Designing a nanobody against the toxin HicA

Target, toxin HicA from Micromonospora: MDQEERLQEWYRRQYHFFVSSIDRLVEAMRRHQQNVAYNDLYGVCEHYFGKPRQAASSHAVFKMPWAGDPRVNIQNDKGKAKAYQVRQVLKAIDKKEAM

Starting nanobody binder, numbered sequentially along its chain: QVQLQESGGGLVQAGGSLRLSCAASGRISILNIVGWYRQAPGKEREFVATIVFDWSTDYADSVKGRFTISRDNAKNTVYLQMNSLKPEDTAVYYCAAFRFVPLGGRGGFPVEDQYWGQGTQVTVSS

A model of the two together, with the target as the first chain:
């Protein structure tokens, strides 16, 4: 097997594992919106909506594929996401999946 | 914008333990998948372990039950605890961090941000 083919197999395995991990995290967030790590929410947002339109040390703003609400702005509160912003992200994911 | 530096390698007898560290400069916390790879002399680089977020882990079959990957985002560091080491674990160990982009109608593995460390040598003597 070519080295390049082997590297692609490892990337494929990691990608599928990553997507599975995202799905598990989103499901957990639907059950409990408290105590979600900011970096985890950031990663979920990047997966669904791409790199943020604006990013600073304390917050990130993501562009939605629609006009208006819901909007996705997330804030880093001492390493944690705010529960209401987790709920807003979940609404945005639901809307994107219905499109 | 992210640099990775491995440490903790060295010489150890079979059955021993080592803990590798992968320290990041920059915001590794926004990279959603971090892993360890290894390359023995004359061999291809191979997957060892991966962590998504700070809790979701996967391992190569050859290291399951002996190696544990973990992540401390506050310290910007990923660890590989290696127990019950064998001579066949001898290799240069690399940490790598990846960002996968959303698929926009393209197949494959759209890796956008990919960062590799320079490696740390692990040598297991019999």
């Amino acid at each position: 097997m070519d080295q390049e083919e082997r590297l692609q197999e490892w990337y494929r395995r990691q990608y599928h594992f990553f997507v599975s991990s995202i799905d598990r995290l989103v499901e957990a967030m639907r059950r409990h919106q408290q105590n979600v790590a900011y970096n985890d929410l950031y990663g979920v947002c990047e997966h669904y909506f791409g790199k943020p339109r604006q990013a600073a040390s304390s917050h990130a703003v993501f562009k939605m594929p629609w006009a208006g609400d819901p909007r996705v702005n997330i804030q880093n509160d001492k390493g944690k996401a705010k529960a209401y912003q987790v709920r807003q992200v979940l609404k945005a994911i639901d809307k994107k999946e219905a499109m | 914008q992210v640099q990775l530096q491995e440490s903790g390698g060295g010489l150890v007898q079979a059955g021993g333990s080592l803990r590798l560290s992968c320290a990041a400069s920059g915001r590794i916390s926004i990279l959603n998948i971090v892993g360890w790879y290894r390359q023995a002399p004359g061999k291809e680089r191979e997957f060892v372990a991966t962590i998504v977020f700070d809790w979701s882990t996967d391992y190569a079959d050859s290291v399951k039950g002996r190696f544990t990957i973990s992540r401390d985002n506050a310290k910007n560091t990923v660890y590989l605890q290696m127990n019950s080491l064998k001579p066949e674990d001898t290799a240069v160990y690399y940490c790598a961090a990846f960002r996968f982009v959303p698929l926009g109608g393209r197949g494959g593995f759209p890796v956008e941000d990919q960062y590799w460390g320079q490696g740390t040598q692990v040598t297991v003597s019999s």

Every structure described here, and every gain or loss in binding, is a computed estimate rather than a measurement.

1. Problem: Is leucine in place of the binder's Thr50, in CDR2, a neutral change for predicted binding? Solution: No, it is beneficial. Threonine rests against target Phe17, whereas leucine meets target Gln14. The larger nonpolar side chain may fill the space beside this helix better, although CDR3 contacts also shift. This mutant becomes the parent sequence, on which further changes are made.

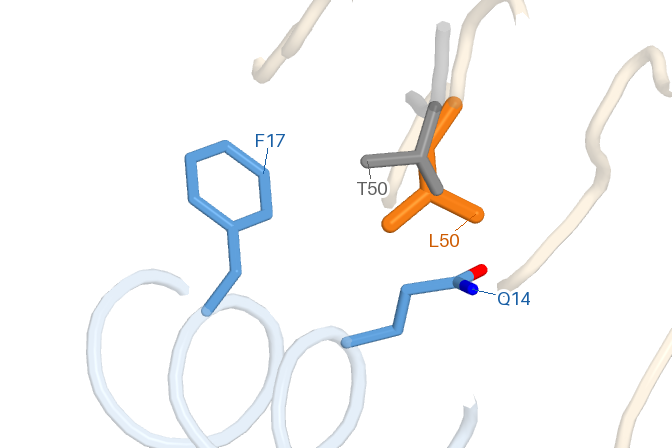
Leucine in place of Thr50 beside target Gln14 and Phe17, with the old side chain gray, the new one orange and target residues blue. These views use one predicted model apiece and draw its polar contacts as dashes; a bond that most other predictions lack is treated as absent in the text.

2. Problem: The claim is that leucine in place of Ser56 in CDR2, with glutamine in place of Pro110 and phenylalanine in place of Gln114 in CDR3, improves predicted binding. Agree or disagree? Solution: Disagree; it is far worse. In the parent sequence, Ser56 hydrogen-bonds to target Ser21 and Arg24, Pro110 touches target Tyr11, Arg12 and Tyr15, and Gln114 hydrogen-bonds to that same Tyr11. The mutant cannot be placed reliably on the target, and no single change can be blamed.

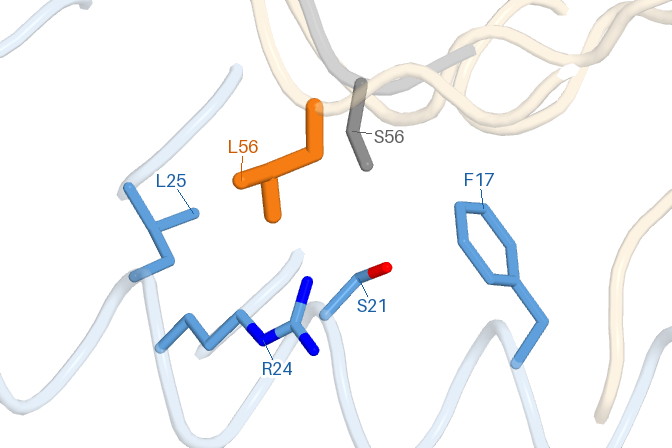
Leucine in place of Ser56, with target Phe17, Ser21, Arg24 and Leu25.

3. Problem: Could you say whether, with leucine in place of Phe100 in CDR3, the binder is predicted to attach better? Solution: No, it attaches far less well. Phenylalanine spans target Gln14, Tyr15 and Phe18, while leucine reaches only Tyr15. A flat aromatic ring probably covers this helical surface better than a smaller, branched side chain.

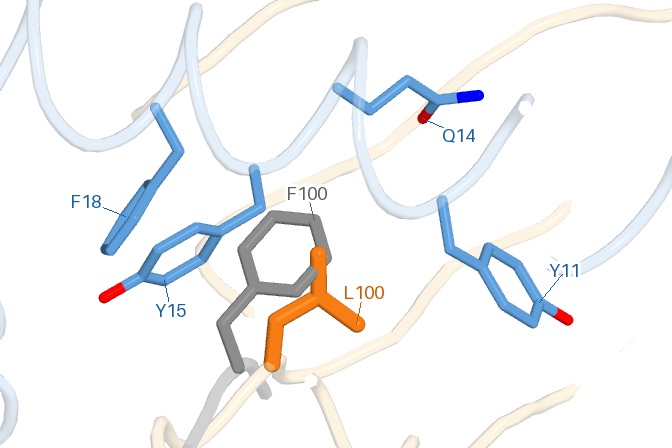
Leucine in place of Phe100, with target Tyr11, Gln14, Tyr15 and Phe18.

4. Problem: Should aspartate in place of Gln114, in CDR3, be considered a downgrade in predicted binding? Solution: No, it is an upgrade. Both residues hydrogen-bond to target Tyr11, and a charged carboxylate may accept that bond more strongly, despite losing glutamine's packing. Binder Ile30 also gains contact with target Tyr38 and Asn39. Asp114 joins Leu50 in the parent sequence.

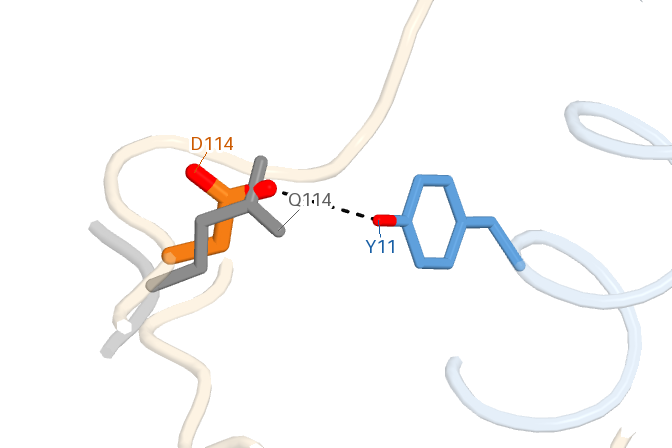
Aspartate in place of Gln114, with target Tyr11.

5. Problem: Is predicted binding unchanged by valine in place of Asp58 in CDR2, with glutamate in place of Phe98 and tryptophan in place of Glu112 in CDR3? Solution: No, it falls sharply, and no dependable complex emerges. The changes remove salt bridges from Asp58 to target Arg13 and from Glu112 to target Lys51, and put a charge where Phe98 lies against target Tyr11. Any of these could contribute.

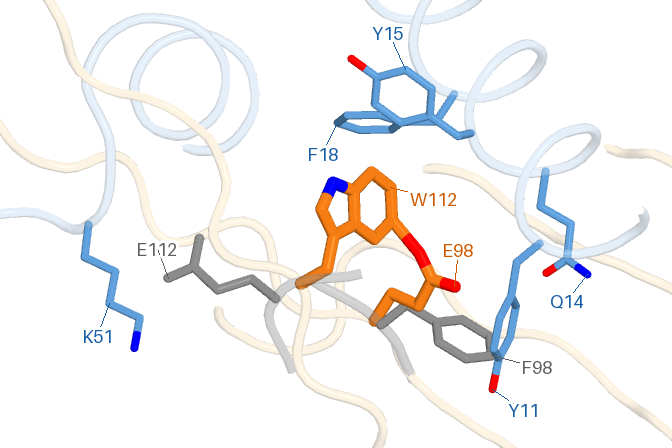
Tryptophan in place of Glu112 and glutamate in place of Phe98, laid onto the parent's pose, with target Tyr11, Gln14, Tyr15, Phe18 and Lys51.

6. Problem: The claim is that tryptophan in place of Tyr59 in CDR2, with histidine in place of Leu103 and asparagine in place of Val111 in CDR3, strengthens modelled binding. Agree or disagree? Solution: Disagree; it weakens. Trp59 gains a backbone hydrogen bond to target Arg13, but Asn111 only grazes target Tyr11, where valine packs. His103 loses leucine's contacts with target His47 and Tyr48, including a backbone hydrogen bond. The losses seem to outweigh the gain.

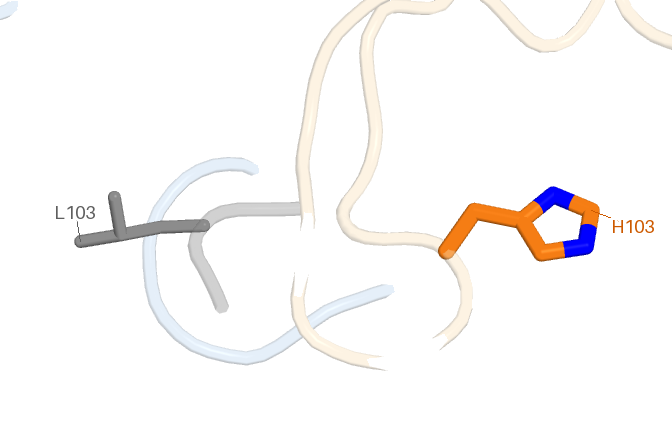
Histidine in place of Leu103, with the old binder laid onto the new pose and no target residues drawn.

7. Problem: Is the binder expected to attach better with threonine in place of Pro102, tyrosine in place of Phe109 and serine in place of Asp114, all in CDR3? Solution: No, less well. Residue 102 moves from target Gly50 to His47, and residue 109 from target Gln8 and Tyr11 to Arg12 and Tyr15. Ser114 loses the hydrogen bond to target Tyr11, and binder Leu103 loses its backbone bond to target His47. The three changes' effects cannot be separated.

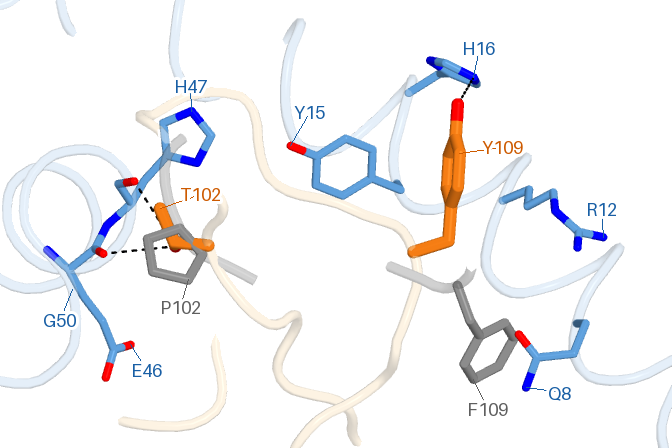
Tyrosine in place of Phe109 and threonine in place of Pro102, with target residues including Arg12, Tyr15, His47 and Gly50.

8. Problem: Does arginine in place of binder Pro102, alone, count as a predicted downgrade? Solution: Yes, it does. Like threonine, arginine contacts target His47 instead of Gly50, and binder Leu103 again loses its backbone bond to target His47 and its packing with Tyr48. Proline's rigid ring may hold this stretch of CDR3 in shape.

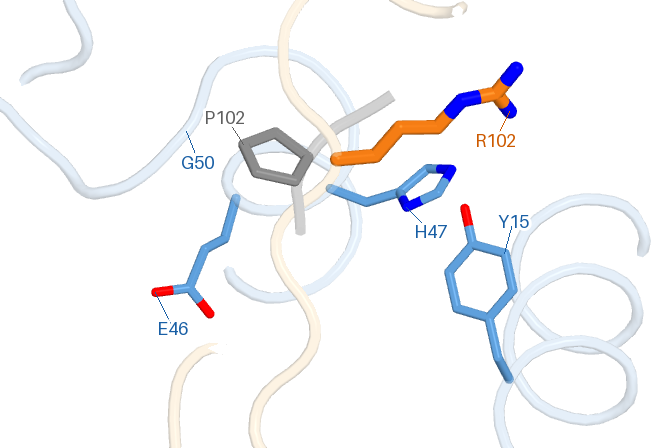
Arginine in place of Pro102, with target Tyr15, Glu46, His47 and Gly50.

9. Problem: Is tryptophan in place of binder Phe100 neutral for computed binding? Solution: No, it is strongly detrimental. Tryptophan keeps target Gln14, Tyr15 and Phe18 and adds Tyr11, so local contacts do not explain the drop. Its bulk may displace other parts of the binder, since Ile30 leaves target Tyr38 and Asn39, and Leu103 loses its bond to target His47.

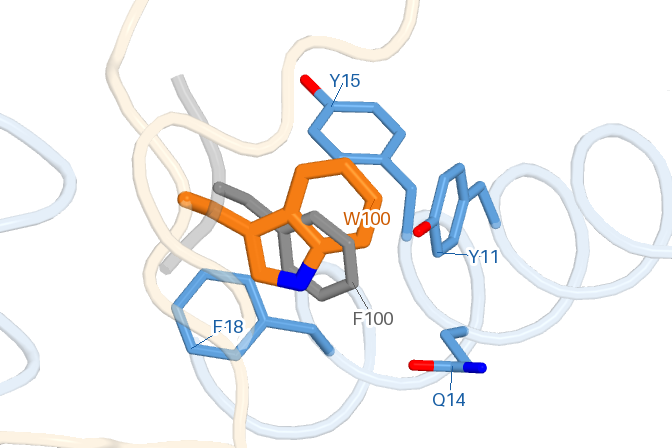
Tryptophan in place of Phe100, with target Tyr11, Gln14, Tyr15 and Phe18.

10. Problem: The claim is that serine in place of Asp54 in CDR2, with serine in place of Val101 and arginine in place of Pro110 in CDR3, improves predicted binding. Agree or disagree? Solution: Agree, it improves. Ser54 removes a negative charge close to target Asp40, while Ser101 and Arg110 make no lasting contact where valine grazes and proline packs against target Tyr15. Relief of repulsion is plausible, but no mutant isolates it. All three changes enter the parent sequence.

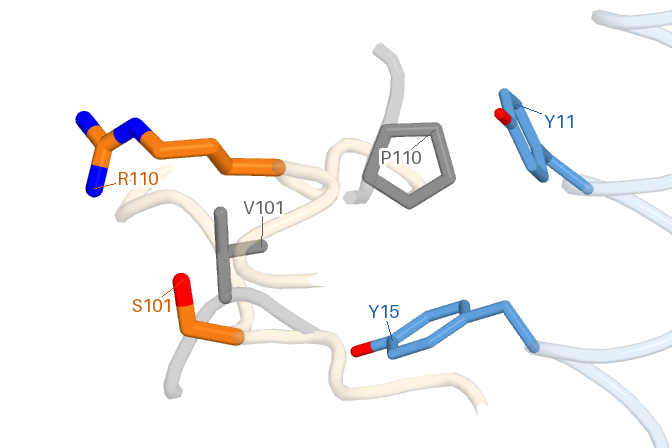
Arginine in place of Pro110 and serine in place of Val101, with target Tyr11 and Tyr15.

11. Problem: Could you say whether alanine in place of Val52, in CDR2, gives tighter predicted attachment? Solution: No, it is much weaker. Valine sits among target Phe17, Phe18 and Ser21, whereas alanine reaches only Phe17, probably leaving a gap in a largely hydrophobic patch. The binder's CDR1 also loses contact with target Tyr38 and Asn39.

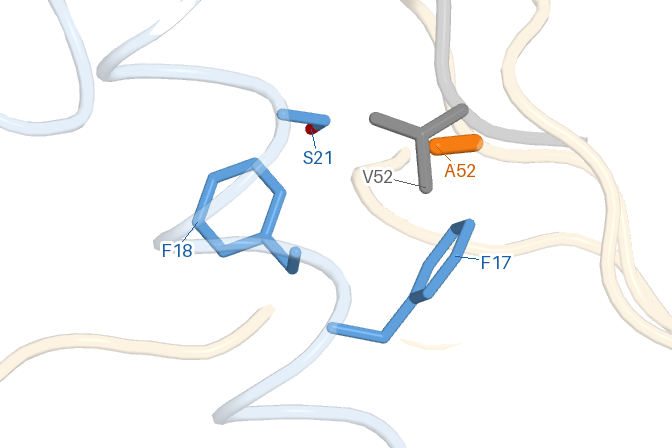
Alanine in place of Val52, with target Phe17, Phe18 and Ser21.

12. Problem: Should arginine in place of Phe53, in CDR2, be considered a downgrade in modelled binding? Solution: Yes, a large one. Phenylalanine nestles against target Ser21, Ile22, Leu25 and Asp40, while the mutant has no reliable bound arrangement. Although arginine could in principle pair with that aspartate, the nonpolar neighbors probably suit a charge poorly.

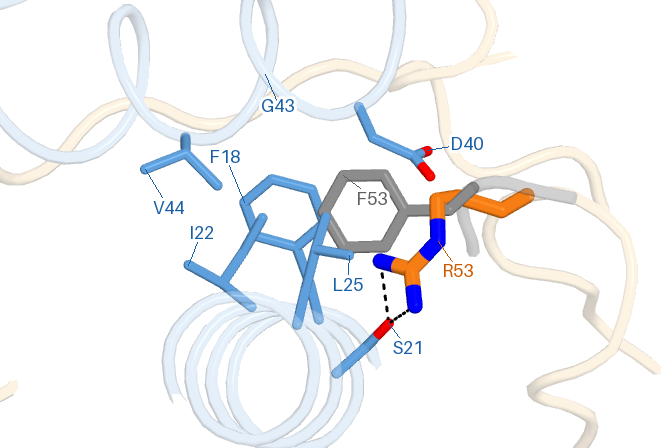
Arginine in place of Phe53, with target residues including Ser21, Ile22, Leu25 and Asp40.

13. Problem: Is tryptophan in place of Phe109, in CDR3, neutral for predicted binding? Solution: No, it is detrimental. Both rings touch target Tyr11, Arg12 and Tyr15, so these contacts offer no explanation. The larger ring may nudge the loop, as binder Pro102 leaves target His47 and binder Trp116 leaves target Trp10.

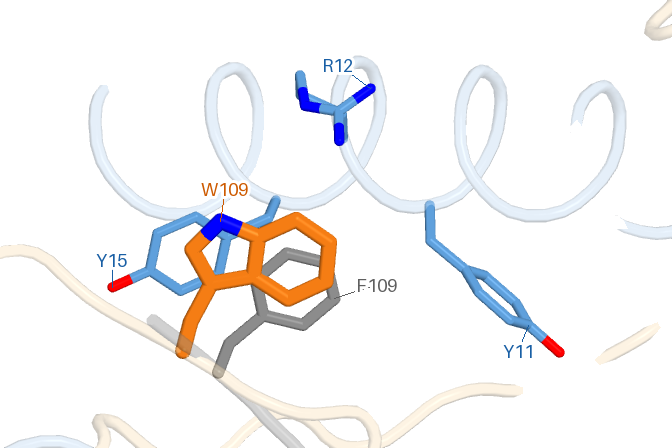
Tryptophan in place of Phe109, with target Tyr11, Arg12 and Tyr15.

14. Problem: The claim is that methionine in place of Trp55 in CDR2, with aspartate in place of Arg99 and methionine in place of Phe109 in CDR3, improves computed binding. Agree or disagree? Solution: Disagree; it is far worse. Met55 keeps target Leu25 but loses Ser21, Arg24 and the hydrogen bond to Asp40. Asp99 gives up the salt bridge to target Glu46. Met109 retains phenylalanine's partners, making the other changes likelier, though unproven, causes.

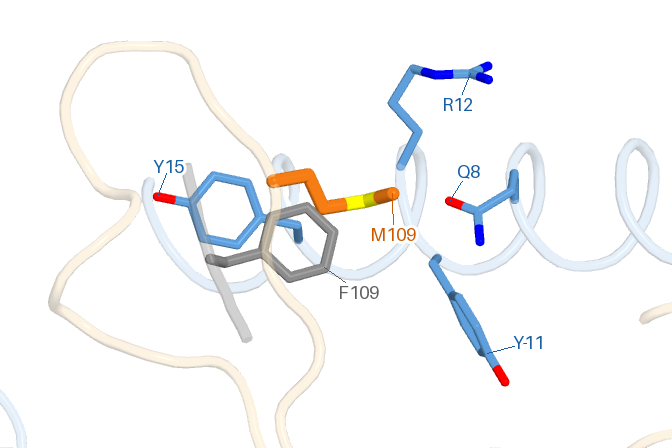
Methionine in place of Phe109, with target Gln8, Tyr11, Arg12 and Tyr15.

15. Problem: With leucine in place of Phe100 in the current parent sequence, is the binder predicted to attach better? Solution: No, again far less well. Phenylalanine now covers target Tyr11, Gln14 and Tyr15, and leucine keeps only Tyr15. The same result in two backgrounds suggests that the ring's fit matters.

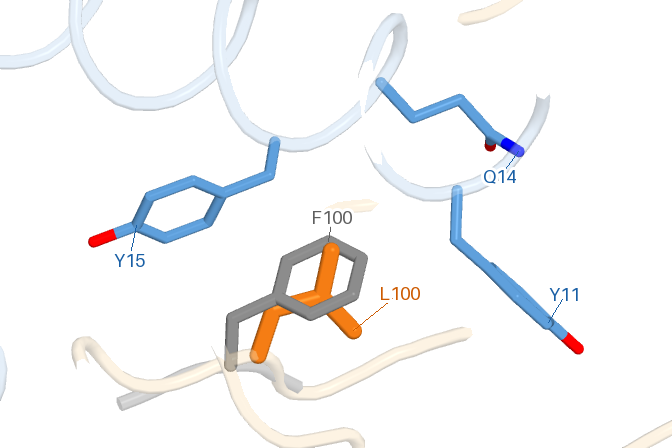
Leucine in place of Phe100, with target Tyr11, Gln14 and Tyr15.

16. Problem: Does phenylalanine in place of Ser56, in CDR2, count as a predicted downgrade? Solution: Yes, it does. The ring touches target Phe17, Ser21, Arg24 and Leu25, but cannot make serine's hydrogen bonds to Ser21 and Arg24. It also seems to crowd binder Trp55, which loses its hold on target Arg24, Leu25 and Asp40.

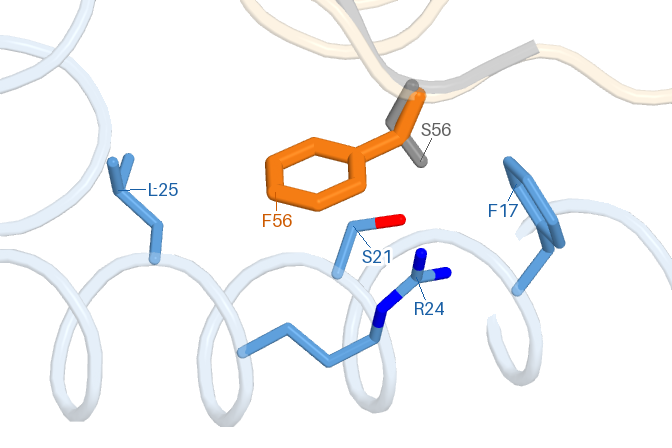
Phenylalanine in place of Ser56, with target Phe17, Ser21, Arg24 and Leu25.

17. Problem: Is modelled binding unchanged by glutamine in place of Thr57 and leucine in place of Asp58 in CDR2, with arginine in place of Phe100 in CDR3? Solution: No, it drops greatly. Residues 57 and 58 meet target Phe17 much as before, but Arg100 abandons target Tyr11, Gln14 and Tyr15 to hydrogen-bond with the backbone of His47. That move is the likeliest cause, although it is not tested alone.

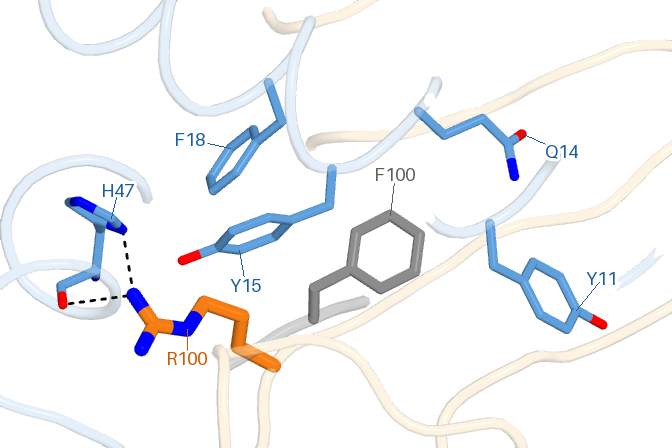
Arginine in place of Phe100, with target Tyr11, Gln14, Tyr15, Phe18 and His47.

18. Problem: The claim is that tyrosine in place of Val52, in CDR2, improves predicted binding. Agree or disagree? Solution: Disagree; it is much worse, and the binder's placement becomes uncertain. The space valine occupies among target Phe17, Phe18 and Ser21 is probably too small for tyrosine.

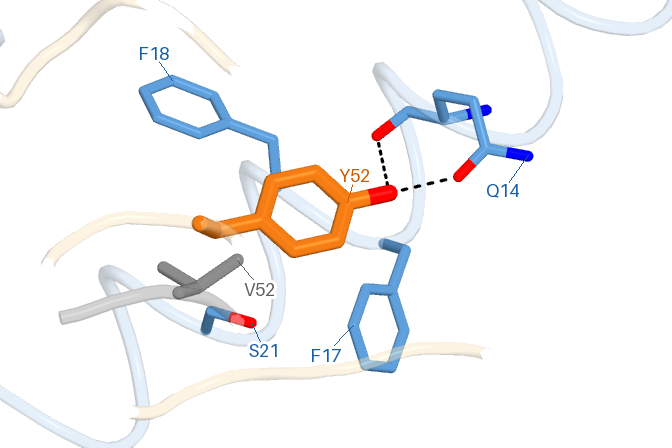
Tyrosine in place of Val52, with target Gln14, Phe17, Phe18 and Ser21.

The best design is mutant 10, which carries Leu50, Ser54, Ser101, Arg110 and Asp114 and is predicted to bind far better than the starting nanobody.

Final sequence: QVQLQESGGGLVQAGGSLRLSCAASGRISILNIVGWYRQAPGKEREFVALIVFSWSTDYADSVKGRFTISRDNAKNTVYLQMNSLKPEDTAVYYCAAFRFSPLGGRGGFRVEDDYWGQGTQVTVSS

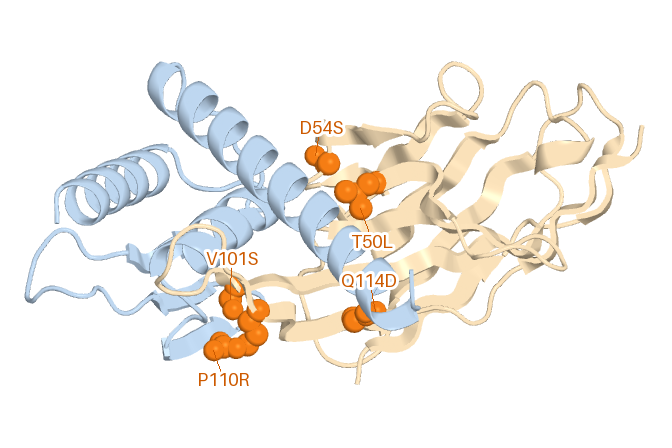
The final complex, with the target pale blue, the binder pale orange and side chains that differ from the start as orange spheres.

The predictions favor closely fitted nonpolar side chains along the target's helical face from Trp10 to Leu25. In the binder's CDR2, that means leucine at 50, a compact valine at 52 and phenylalanine at 53. In CDR3, it means phenylalanines at 100 and 109 against target Tyr11 and Tyr15, with proline at 102 probably shaping the loop.

They also favor specific polar partners: binder Ser56 for target Ser21 and Arg24, and binder Asp114 for target Tyr11. Evidence from combined changes, which is less certain, supports keeping binder Trp55 and an uncharged residue 54 near target Asp40, and binder Arg99 opposite target Glu46.

The changes to avoid in the binder, by these predictions, are shrinking or enlarging residues 52 and 100, putting arginine at 53, adding bulk at 56 or 109, and replacing Pro102.